A leucine on one of the target's helices lies in the thick of this binding site, an oily side chain on a surface otherwise rich in arginines and aspartates. The target is a ribosomal RNA methyltransferase FtsJ domain-containing protein from Spirochaetales, possibly just one domain of it, and the binder is a nanobody. Every structure here is computed, and every gain, loss or lack of change is an estimate from computation, with nothing measured.

Target sequence: MTSYPRRAGKIPLLQLLYRRFPDIPKDELYARLLCGEVRVDGSTEKDPKALVKPAAELGFSRQRYVSRGGDKLESAFLGLGFPVTDKVFVDAGSSTGGFTHFLLLHGARSVHAVDVGYNQLDYSLRTDPRVIVHERTNILSLKSLDPRPDAAVGDLSFRSLRGVVDHVLSLTSEGWGVFLLKPQFELNAPYDDFNGIVSDDSLLQHTVEETLCALADDSVLTEKICRAGIKGRKGNQEYLVLLRSGSSFSLKEERRRIRDLIREEFSGF

Starting nanobody: EVQLVESGGGVVQPGGSLRLSCVASRIIPRLESAAWYRQTPGNQRDWLATITIYNLTTYADSVKGRFTVSRDNAKNTVYLQMNSLRPEDTALYYCRDLLYFYWGQGTLVTVSS

Predicted complex (target, then binder):
């Protein structure tokens, strides 16, 4: 019998960490383990004595944003190609502040965090000098913001983007913004049995198209659209849309352009 | 337990230069986006400069053209190069990690003739 079991032998997790990361101080590895920053084969493990295979996959991770809104915005960042660095933003419907956190991390000059609620914004964001907090504030009641936002982001969280986005963009100097479109909140609800999930691709595509066309009636043009979120389980698919104020445009041409954007986005499924 | 350590402060004459360092402890795996702030007595902290994980930089108007933020990822360190220093730059200087929101303890810069 060898002193160390072959192939099926397991060792304490902390010992494996010491072997794999000899350049990290042992007390630092121990602290990360206890703080839940260590993953073993994709699962968080906090027990330094947990028996693990010597070949186990080890990684370090933390939740990146204060809320999933930040992850959603990041997932579409490259595809939409919108500038963040050195701009002033308004975050319409900031809630805990996921979008605000994304903007700070990507170098925004400052952010107006606007929310109808109270004490929702993460404390670390609330206390940053670049964040200007507007709690108990309906964004539709604002006529201006100082400093003036260059652009907007928004998770309006409620029923529809309609009737709100044109106002939010009017607060900005550049007249554009990135908004979360939630098809389940855009339905004209004839469904008595609707369970809050839109899983029919034809209904989903039609709902997104109708919403964007309705925004065009409010002089809000769609520049780009992409799927929100990281690949995962089925559920309500959400979209991030880059929207822009229109001042001289053909409604007929915009509706055609929207159909082309939607056809391209949905054709890969 | 996780912290940032600023250094490089000191006394300098008007027109002089200083380079501040902000070193992240190894408990922060990588200092991604970070910002520099300063504080004078009786006032809140003022933002000065940000550097993103992509090395994009932004500056407050009061320091643009005089201060430069940079990073060395191998040392998990962010720097603030301060040139053409003025008496009004006298303050306690802080760095902040923008992913985890940790503050350093600060380093004092005094600009006096």
């Amino acid at each position: 019998m060898t002193s160390y079991p072959r192939r099926a032998g397991k060792i304490p997790l902390l010992q494996l960490l010491y072997r794999r990361f000899p350049d990290i101080p042992k007390d630092e590895l121990y602290a990360r383990l206890l703080c839940g920053e260590v993953r073993v084969d994709g699962s968080t493990e906090k027990d330094p004595k947990a028996l693990v295979k010597p070949a186990a996959e080890l990684g370090f991770s933390r939740q990146r944003y204060v809320s999933r809104g930040g992850d959603k915005l990041e997932s579409a960042f490259l595809g939409l190609g919108f500038p963040v660095t050195d701009k002033v933003f308004v975050d319409a419907g900031s809630s805990t502040g996921g979008f605000t956190h994304f903007l700070l991390l990507h170098g925004a000059r400052s952010v107006h965090a606007v929310d109808v609620g109270y004490n929702q914004l993460d404390y670390s964001l609330r206390t940053d000098p670049r964040v200007i907090v507007h709690e108990r504030t309906n964004i539709l009641s604002l006529k201006s913001l100082d400093p003036r936002p260059d652009a907007a982001v928004g998770d309006l969280s409620f029923r529809s983007l309609r009737g709100v986005v044109d106002h939010v963009l009017s607060l900005t100097s550049e007249g554009w913004g990135v908004f979360l479109l939630k098809p389940q909140f855009e339905l004209n609800a004839p469904y008595d049995d609707f369970n809050g999930i839109v899983s029919d691709d034809s209904l989903l595509q039609h709902t997104v198209e109708e919403t964007l066309c309705a925004l065009a009636d409010d002089s809000v043009l769609t520049e780009k659209i992409c799927r929100a979120g990281i690949k995962g389980r089925k559920g309500n698919q959400e979209y991030l849309v880059l929207l822009r104020s229109g001042s001289s445009f053909s409604l007929k041409e915009e509706r055609r352009r929207i159909r082309d954007l939607i056809r391209e986005e949905f054709s890969g499924f | 337990e996780v912290q940032l350590v600023e250094s490089g402060g000191g006394v300098v004459q008007p027109g002089g230069s200083l380079r501040l360092s902000c070193v992240a402890s190894r408990i922060i795996p990588r200092l991604e986006s970070a910002a520099w702030y300063r504080q004078t007595p009786g006032n809140q902290r003022d933002w000065l400069a940000t550097i993103t994980i992509y090395n994009l930089t932004t500056y407050a108007d009061s320091v643009k053209g005089r201060f430069t933020v940079s990073r060395d990822n191998a040392k998990n360190t962010v720097y603030l190069q301060m040139n053409s220093l003025r008496p009004e730059d006298t303050a306690l200087y802080y760095c902040r990690d923008l992913l985890y929101f940790y503050w350093g303890q600060g380093t004092l810069v005094t600009v006096s003739s």

Numbering runs sequentially along each chain, with no antibody scheme applied. The leucine is the target's Leu105. The nanobody reaches it with Ser33 from CDR1, the first of its binding loops, and with Leu98 and Leu99 from CDR3. CDR2 lies against the target's Thr85, Asp86 and His106, while the framework meets its Arg109 and the loop from Asp128 to Arg130. Each round makes one mutation in the reference, meaning the best design so far.

Round 1 puts R96Y into CDR3, and the variant ranks far lower than the starting design. The nanobody's Arg96 forms a salt bridge with the target's Asp128 and a hydrogen bond to the backbone of its Ser124. With tyrosine, no reliable binding pose emerges. A stiff, neutral ring can neither pair with the aspartate's charge nor bend as arginine does, which probably accounts for the loss.

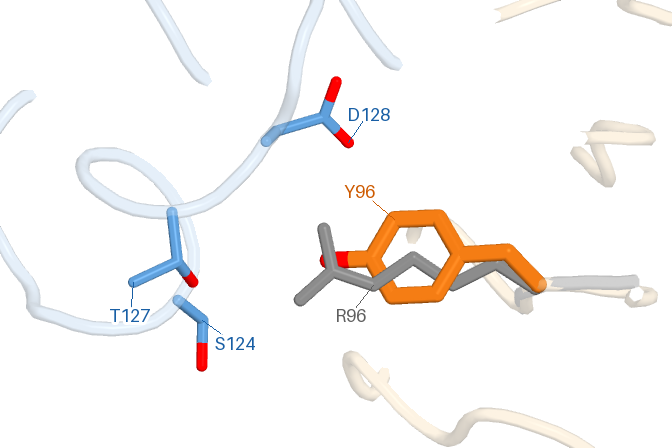
R96Y overlaid on the reference pose near the target's Ser124 and Asp128, with the old side chain gray, the new one orange and target residues blue. Here and below, any dashes link polar atoms that lie close in one sampled model; the text follows the consensus of the predictions, so the two can differ.

With Y100L in round 2, predicted binding is sharply reduced. Tyr100 of CDR3 rests against the target's Arg62, whereas the leucine variant cannot be placed on the target with confidence. Aromatic faces make good partners for arginine's flat, charged end, and grease alone seems to be a poor substitute.

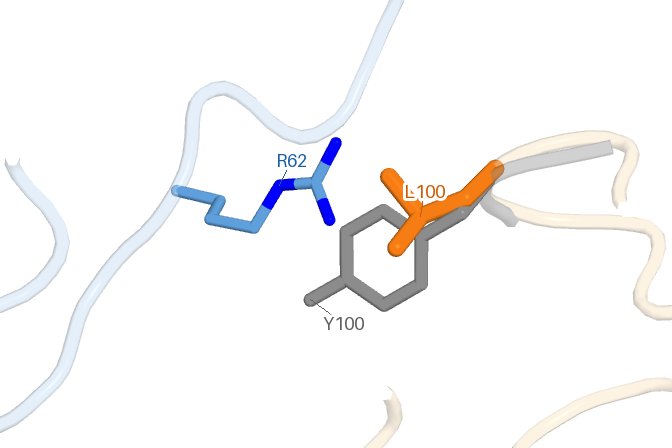
Y100L overlaid on the reference pose beside the target's Arg62.

Round 3 brings I27N in CDR1, and predicted affinity rises. The nanobody's Ile27 only grazes the target's Glu28 and Arg32, and asparagine makes no lasting contact at all, so the contacts do not explain the gain. A polar side chain may simply suit this peripheral spot better. The Asn27 design becomes the reference.

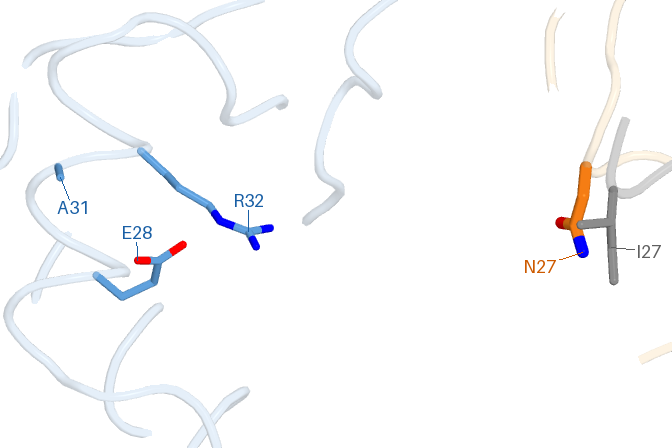
I27N with the target's Glu28, Ala31 and Arg32.

T52I, in round 4, is predicted to destabilize the complex severely. Thr52 of CDR2 sits against the target's His106, and with isoleucine the modelled pose becomes uncertain. Both side chains branch close to the backbone, but isoleucine is longer and has no hydroxyl. Either the added bulk or the lost polarity could be the trouble.

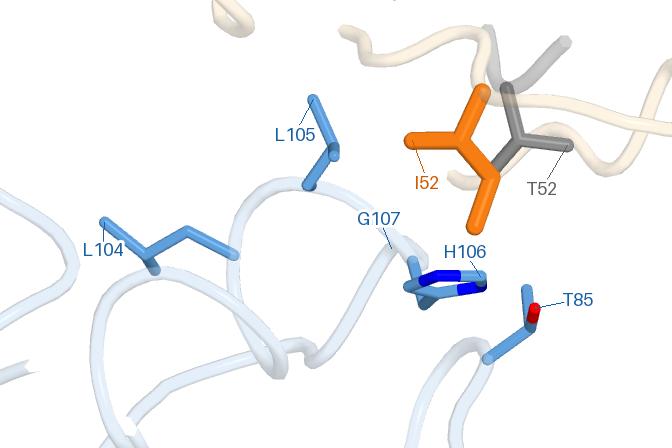
T52I overlaid on the reference pose near the target's Leu105, His106 and Gly107.

In round 5, Y102W ranks lower than the reference. Tyr102, at the end of CDR3, has no steady partner in that design, and tryptophan merely brushes the target's Arg62. The bigger ring gains almost no contact, and the interface offers no clear reason for the decline. Tyrosine stays.

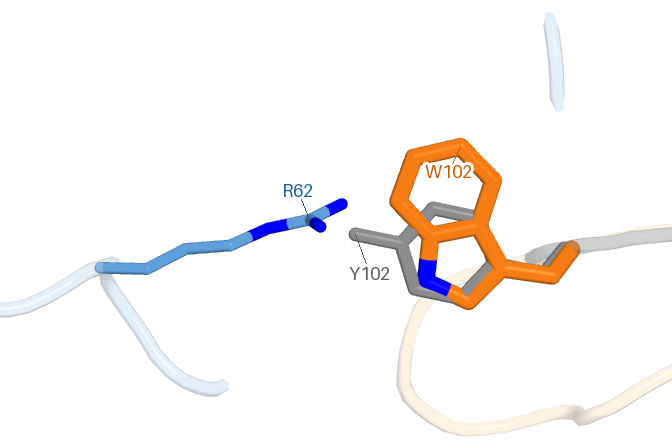
Y102W beside the target's Arg62.

Predicted affinity falls steeply with F101V in round 6. Phe101 of CDR3 nestles against the target's His101, Ser124 and Leu125, bridging helical segments that are far apart in sequence. The valine variant finds no dependable pose. Valine is also hydrophobic, but it is likely too short to cover the surface that the ring spans.

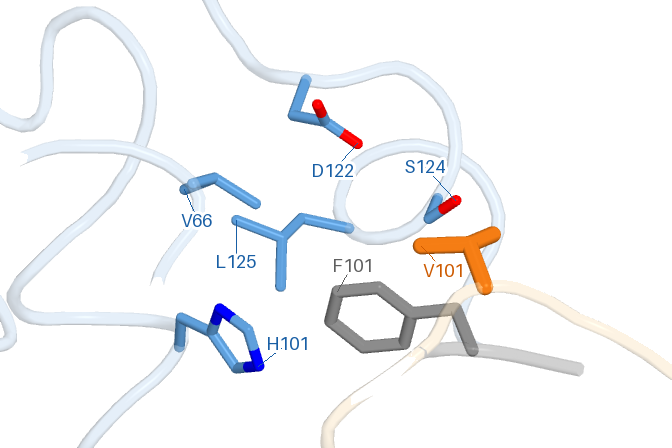
F101V overlaid on the reference pose among the target's His101, Ser124 and Leu125.

Round 7 introduces L98D in CDR3, and predicted binding is improved. The nanobody's Leu98 leans on the target's Leu105 and makes a backbone hydrogen bond to its His101. Aspartate keeps that bond, gives up the hydrophobic contact and forms a salt bridge with the target's Arg130. The nanobody's Tyr37 also gains a hydrogen bond to Arg130.

There are costs. Asp98 lies near the like charge of the target's Asp128, and the nanobody's Arg96 is now near that of Arg130. Arg96 also loses its bond to the target's Ser124, and Tyr37 its packing against Asp128. Still, each chain now brings an arginine and an aspartate to this cluster, and the cross-pairing plausibly outweighs the repulsion. Asp98 joins Asn27 in the reference.

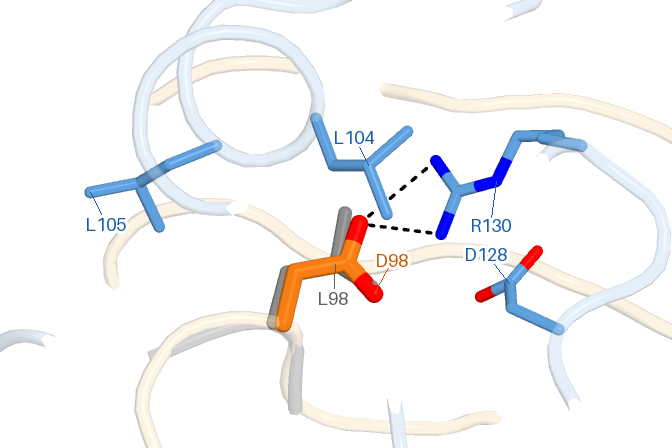
L98D with the target's Leu104, Leu105, Asp128 and Arg130.

Round 8 is L99I, which ranks far lower. Leu99 of CDR3 lies against the target's Arg64 and Leu105, with its backbone hydrogen-bonded to the target's His101. With isoleucine the nanobody moves, and the new side chain only skims the target's Gln63. The nanobody's Ser33 loses its hold on Leu105, and its Leu56 leaves the target's Thr85. Since the two side chains are isomers, shape is the likely cause: isoleucine branches one carbon nearer the backbone.

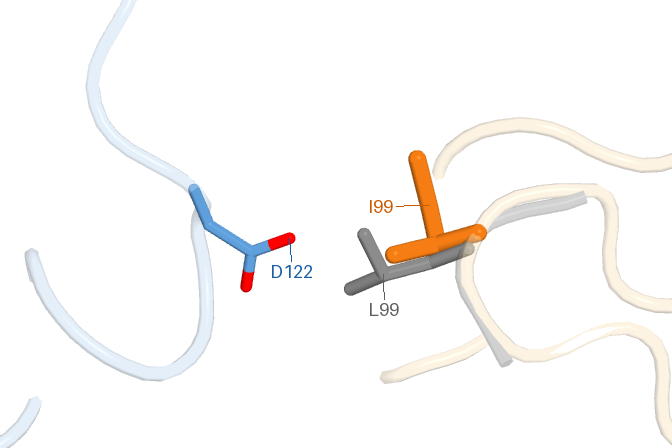
L99I near the target's Asp122, with the reference binder overlaid on the variant's pose.

At the same position, L99E in round 9 is predicted to destabilize the complex greatly. Glutamate might look like a partner for the target's Arg64, yet no credible pose appears to replace leucine's contacts. The position also faces the target's Leu105, where a charge is probably unwelcome, and Arg64 already pairs with the nanobody's Glu32.

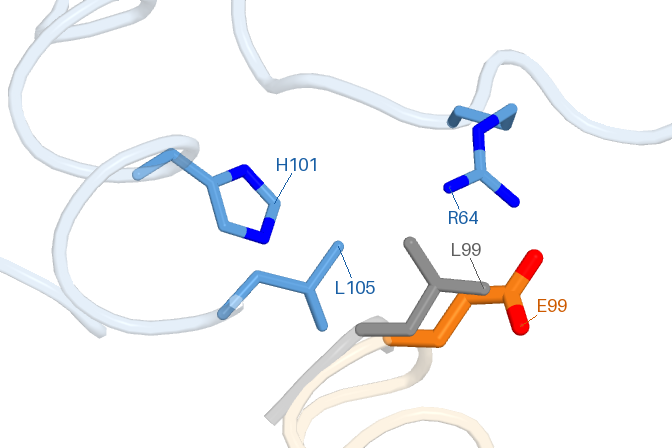
L99E overlaid on the reference pose near the target's Arg64, His101 and Leu105.

Round 10 makes T58Y in CDR2, and predicted binding is much reduced. The nanobody's Thr58 touches and hydrogen-bonds to the target's Asp86. Tyrosine keeps a bond to Asp86, adds one to the backbone of the target's Gly107 and lies against its Arg109. Nearby, the nanobody's Thr52, Tyr54 and Leu56 pick up packing with the target's Gly107, His106 and Asp86, respectively.

Away from CDR2, however, Ser33 loses both its bond and its packing with the target's Leu105, and Tyr37 loses its bond to the target's Asp128. The large ring appears to win local contacts at the expense of more valuable ones in the middle of the site.

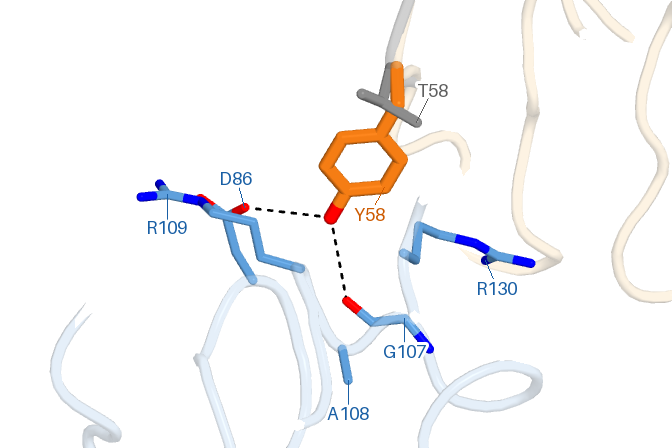
T58Y near the target's Asp86, Gly107 and Arg109, with the reference binder overlaid on the variant's pose.

L99V, in round 11, ranks well below the reference, by a wide margin. Where the nanobody's Leu99 reaches the target's Arg64 and Leu105, valine gives no convincing pose. It shares isoleucine's early branch and is shorter too, which supports the idea that being hydrophobic is not enough here.

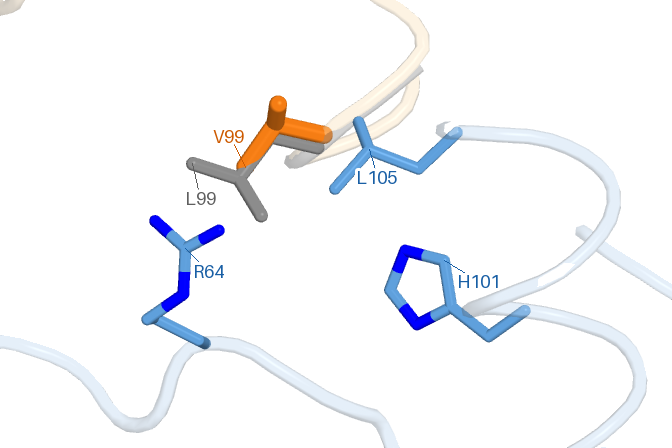
L99V overlaid on the reference pose near the target's Arg64, His101 and Leu105.

In round 12, S33N causes a large fall in predicted affinity. Ser33 of CDR1 touches the target's Leu105 and hydrogen-bonds to its backbone, and asparagine does the same. The one contact lost is elsewhere, between the nanobody's Leu56 and the target's Thr85. The larger side chain may nudge the surfaces apart, but the contacts do not account for so big a drop.

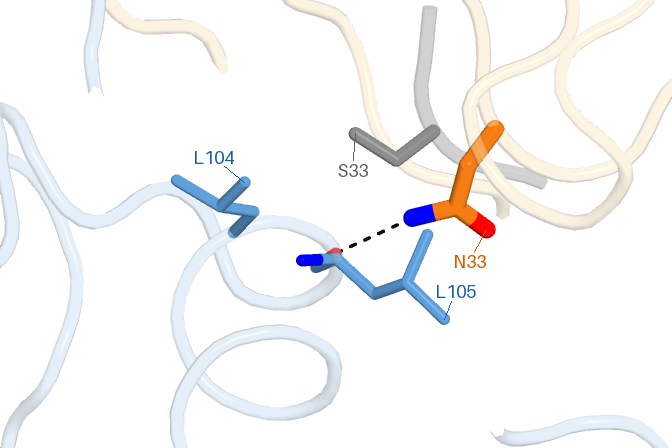
S33N beside the target's Leu104 and Leu105.

Round 13 tests D98S, and predicted binding is heavily reduced. The nanobody's Asp98 has its salt bridge to the target's Arg130 and its backbone bond to His101, while the serine variant has no well-defined pose. Serine removes the repulsion with the target's Asp128, but it offers neither aspartate's charge nor the packing that leucine once supplied.

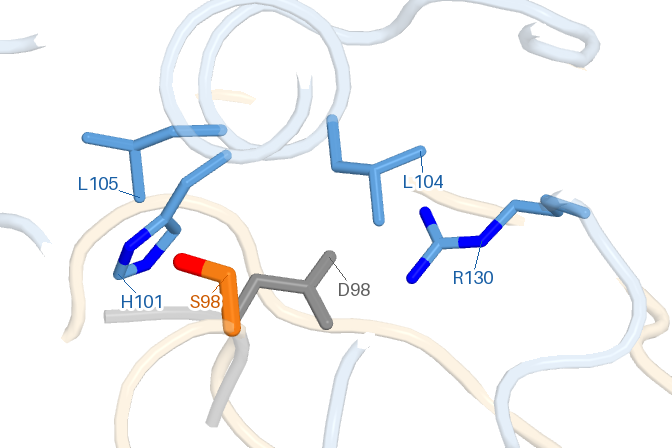
D98S overlaid on the reference pose near the target's His101, Leu105 and Arg130.

D98V follows in round 14 and also ranks far lower, again without a trustworthy pose. Losing the salt bridge to the target's Arg130 cannot be the whole story, because uncharged leucine supported a pose at this position. Leucine and aspartate both fork at the second side-chain carbon, and serine and valine are shorter. The position may need that reach, with negative charge as an extra benefit.

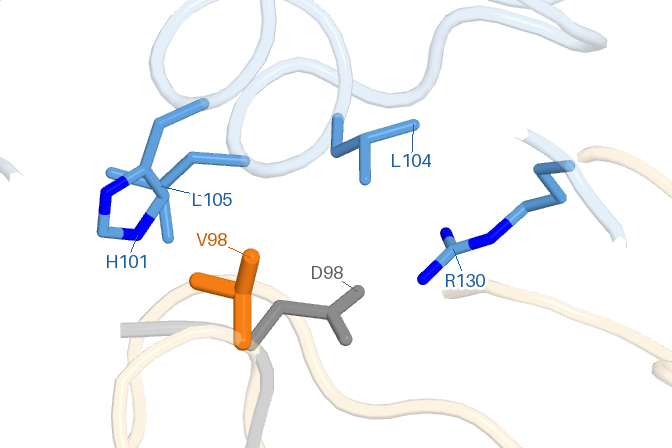
D98V overlaid on the reference pose near the target's His101, Leu105 and Arg130.

Y59E, in round 15, is predicted to destabilize the complex markedly. Tyr59 of CDR2 hydrogen-bonds to the target's Arg109 through its backbone. Glutamate has the same backbone and a charge complementary to arginine, yet the nanobody shifts and Glu59 keeps no stable contact. The contacts leave the cause open, though the ring may help hold this stretch of the nanobody in shape.

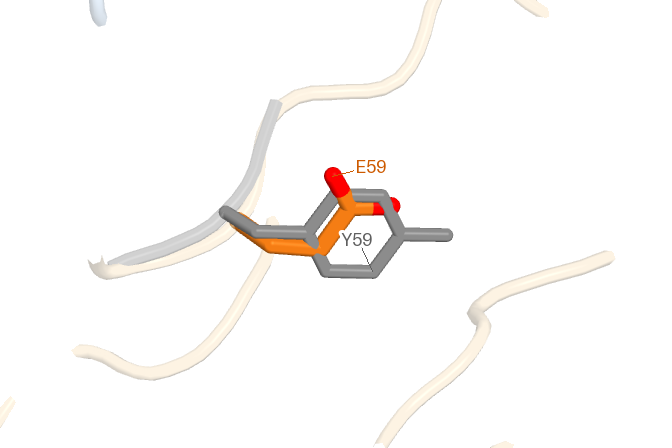
Y59E with the reference binder overlaid on the variant's pose, and no target residue near enough to draw.

With L99W in round 16, predicted affinity drops a long way. Leucine's fit against the target's Arg64 and Leu105 gives way to a complex that cannot be modelled with confidence. Tryptophan is presumably too bulky. Alongside isoleucine, glutamate and valine, it suggests a space particular about size, branching and polarity.

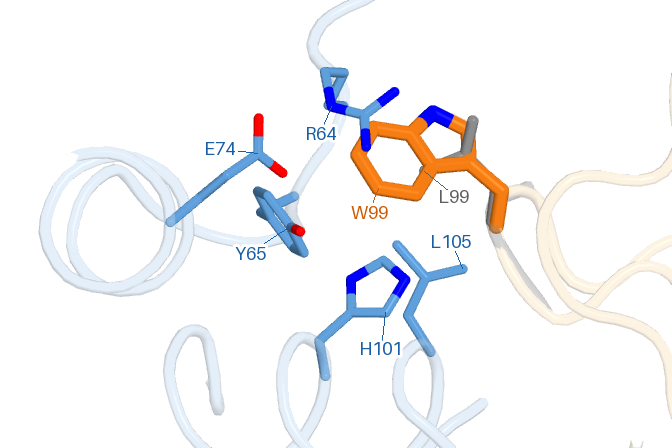
L99W overlaid on the reference pose near the target's Arg64, His101 and Leu105.

Round 17 makes T50S in CDR2, and the variant ranks far lower. The nanobody's Thr50 hydrogen-bonds to the target's Arg130. Serine retains the hydroxyl, but the binder settles differently and Ser50 has no consistent partner. Threonine's extra methyl group may be what keeps the hydroxyl aimed at the arginine.

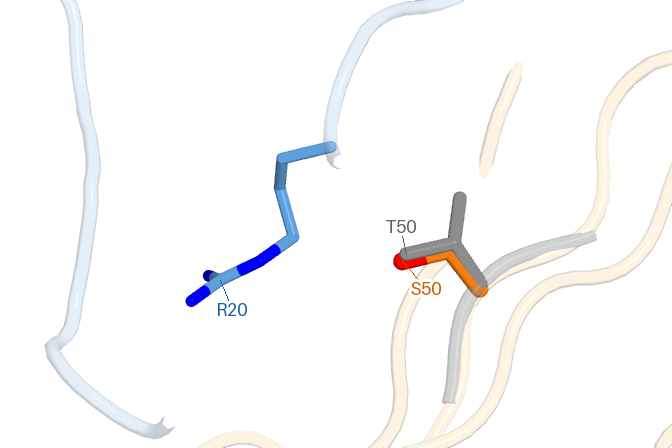
T50S near the target's Arg20, with the reference binder overlaid on the variant's pose.

The best design overall carries I27N and L98D. It ranks far higher than the start, and its interface is predicted with confidence.

Final nanobody: EVQLVESGGGVVQPGGSLRLSCVASRNIPRLESAAWYRQTPGNQRDWLATITIYNLTTYADSVKGRFTVSRDNAKNTVYLQMNSLRPEDTALYYCRDDLYFYWGQGTLVTVSS

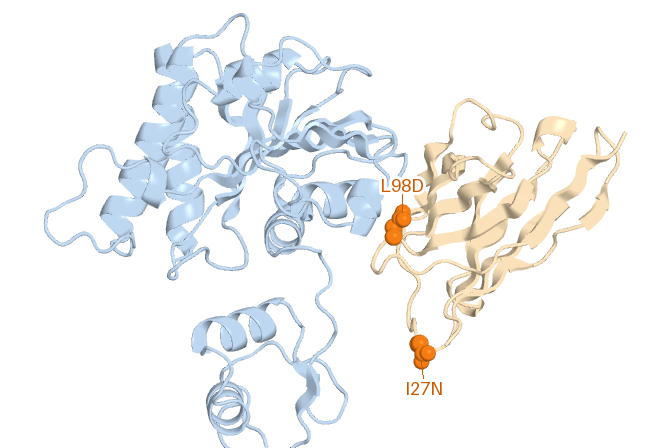
The whole final complex, with the target pale blue, the nanobody pale orange and the side chains changed from the start as orange spheres.

The predictions favor a binder that fits closely around the target's Leu105 and His106, with a small serine at nanobody position 33, leucine at 99 and threonine at 52. They favor aromatic rings on CDR3: Tyr100 against the target's Arg62, and Phe101 across its His101, Ser124 and Leu125. Tyr102, which hydrogen-bonds to Arg62 in the final model, is preferred to tryptophan.

The target's Asp128 and Arg130 call for complementary charges, supplied by the nanobody's Arg96 and Asp98 and backed by hydrogen bonds from Tyr37 and Thr50. Further out, compact Thr58 suits the target's Asp86, Tyr59 is worth keeping by its Arg109, and polar Asn27 is preferred to isoleucine. The nanobody's Glu32 and Asp61 pair with the target's Arg64 and Arg109, though neither is tested by mutation.

The predictions argue against adding bulk at nanobody positions 33, 52, 58 and 99, shrinking 50, 98, 100 or 101, and introducing an acid at 59 or 99 just because an arginine is nearby. Even swaps as mild as leucine to isoleucine or threonine to serine can upset the modelled complex, so shape seems to matter here as much as chemical class.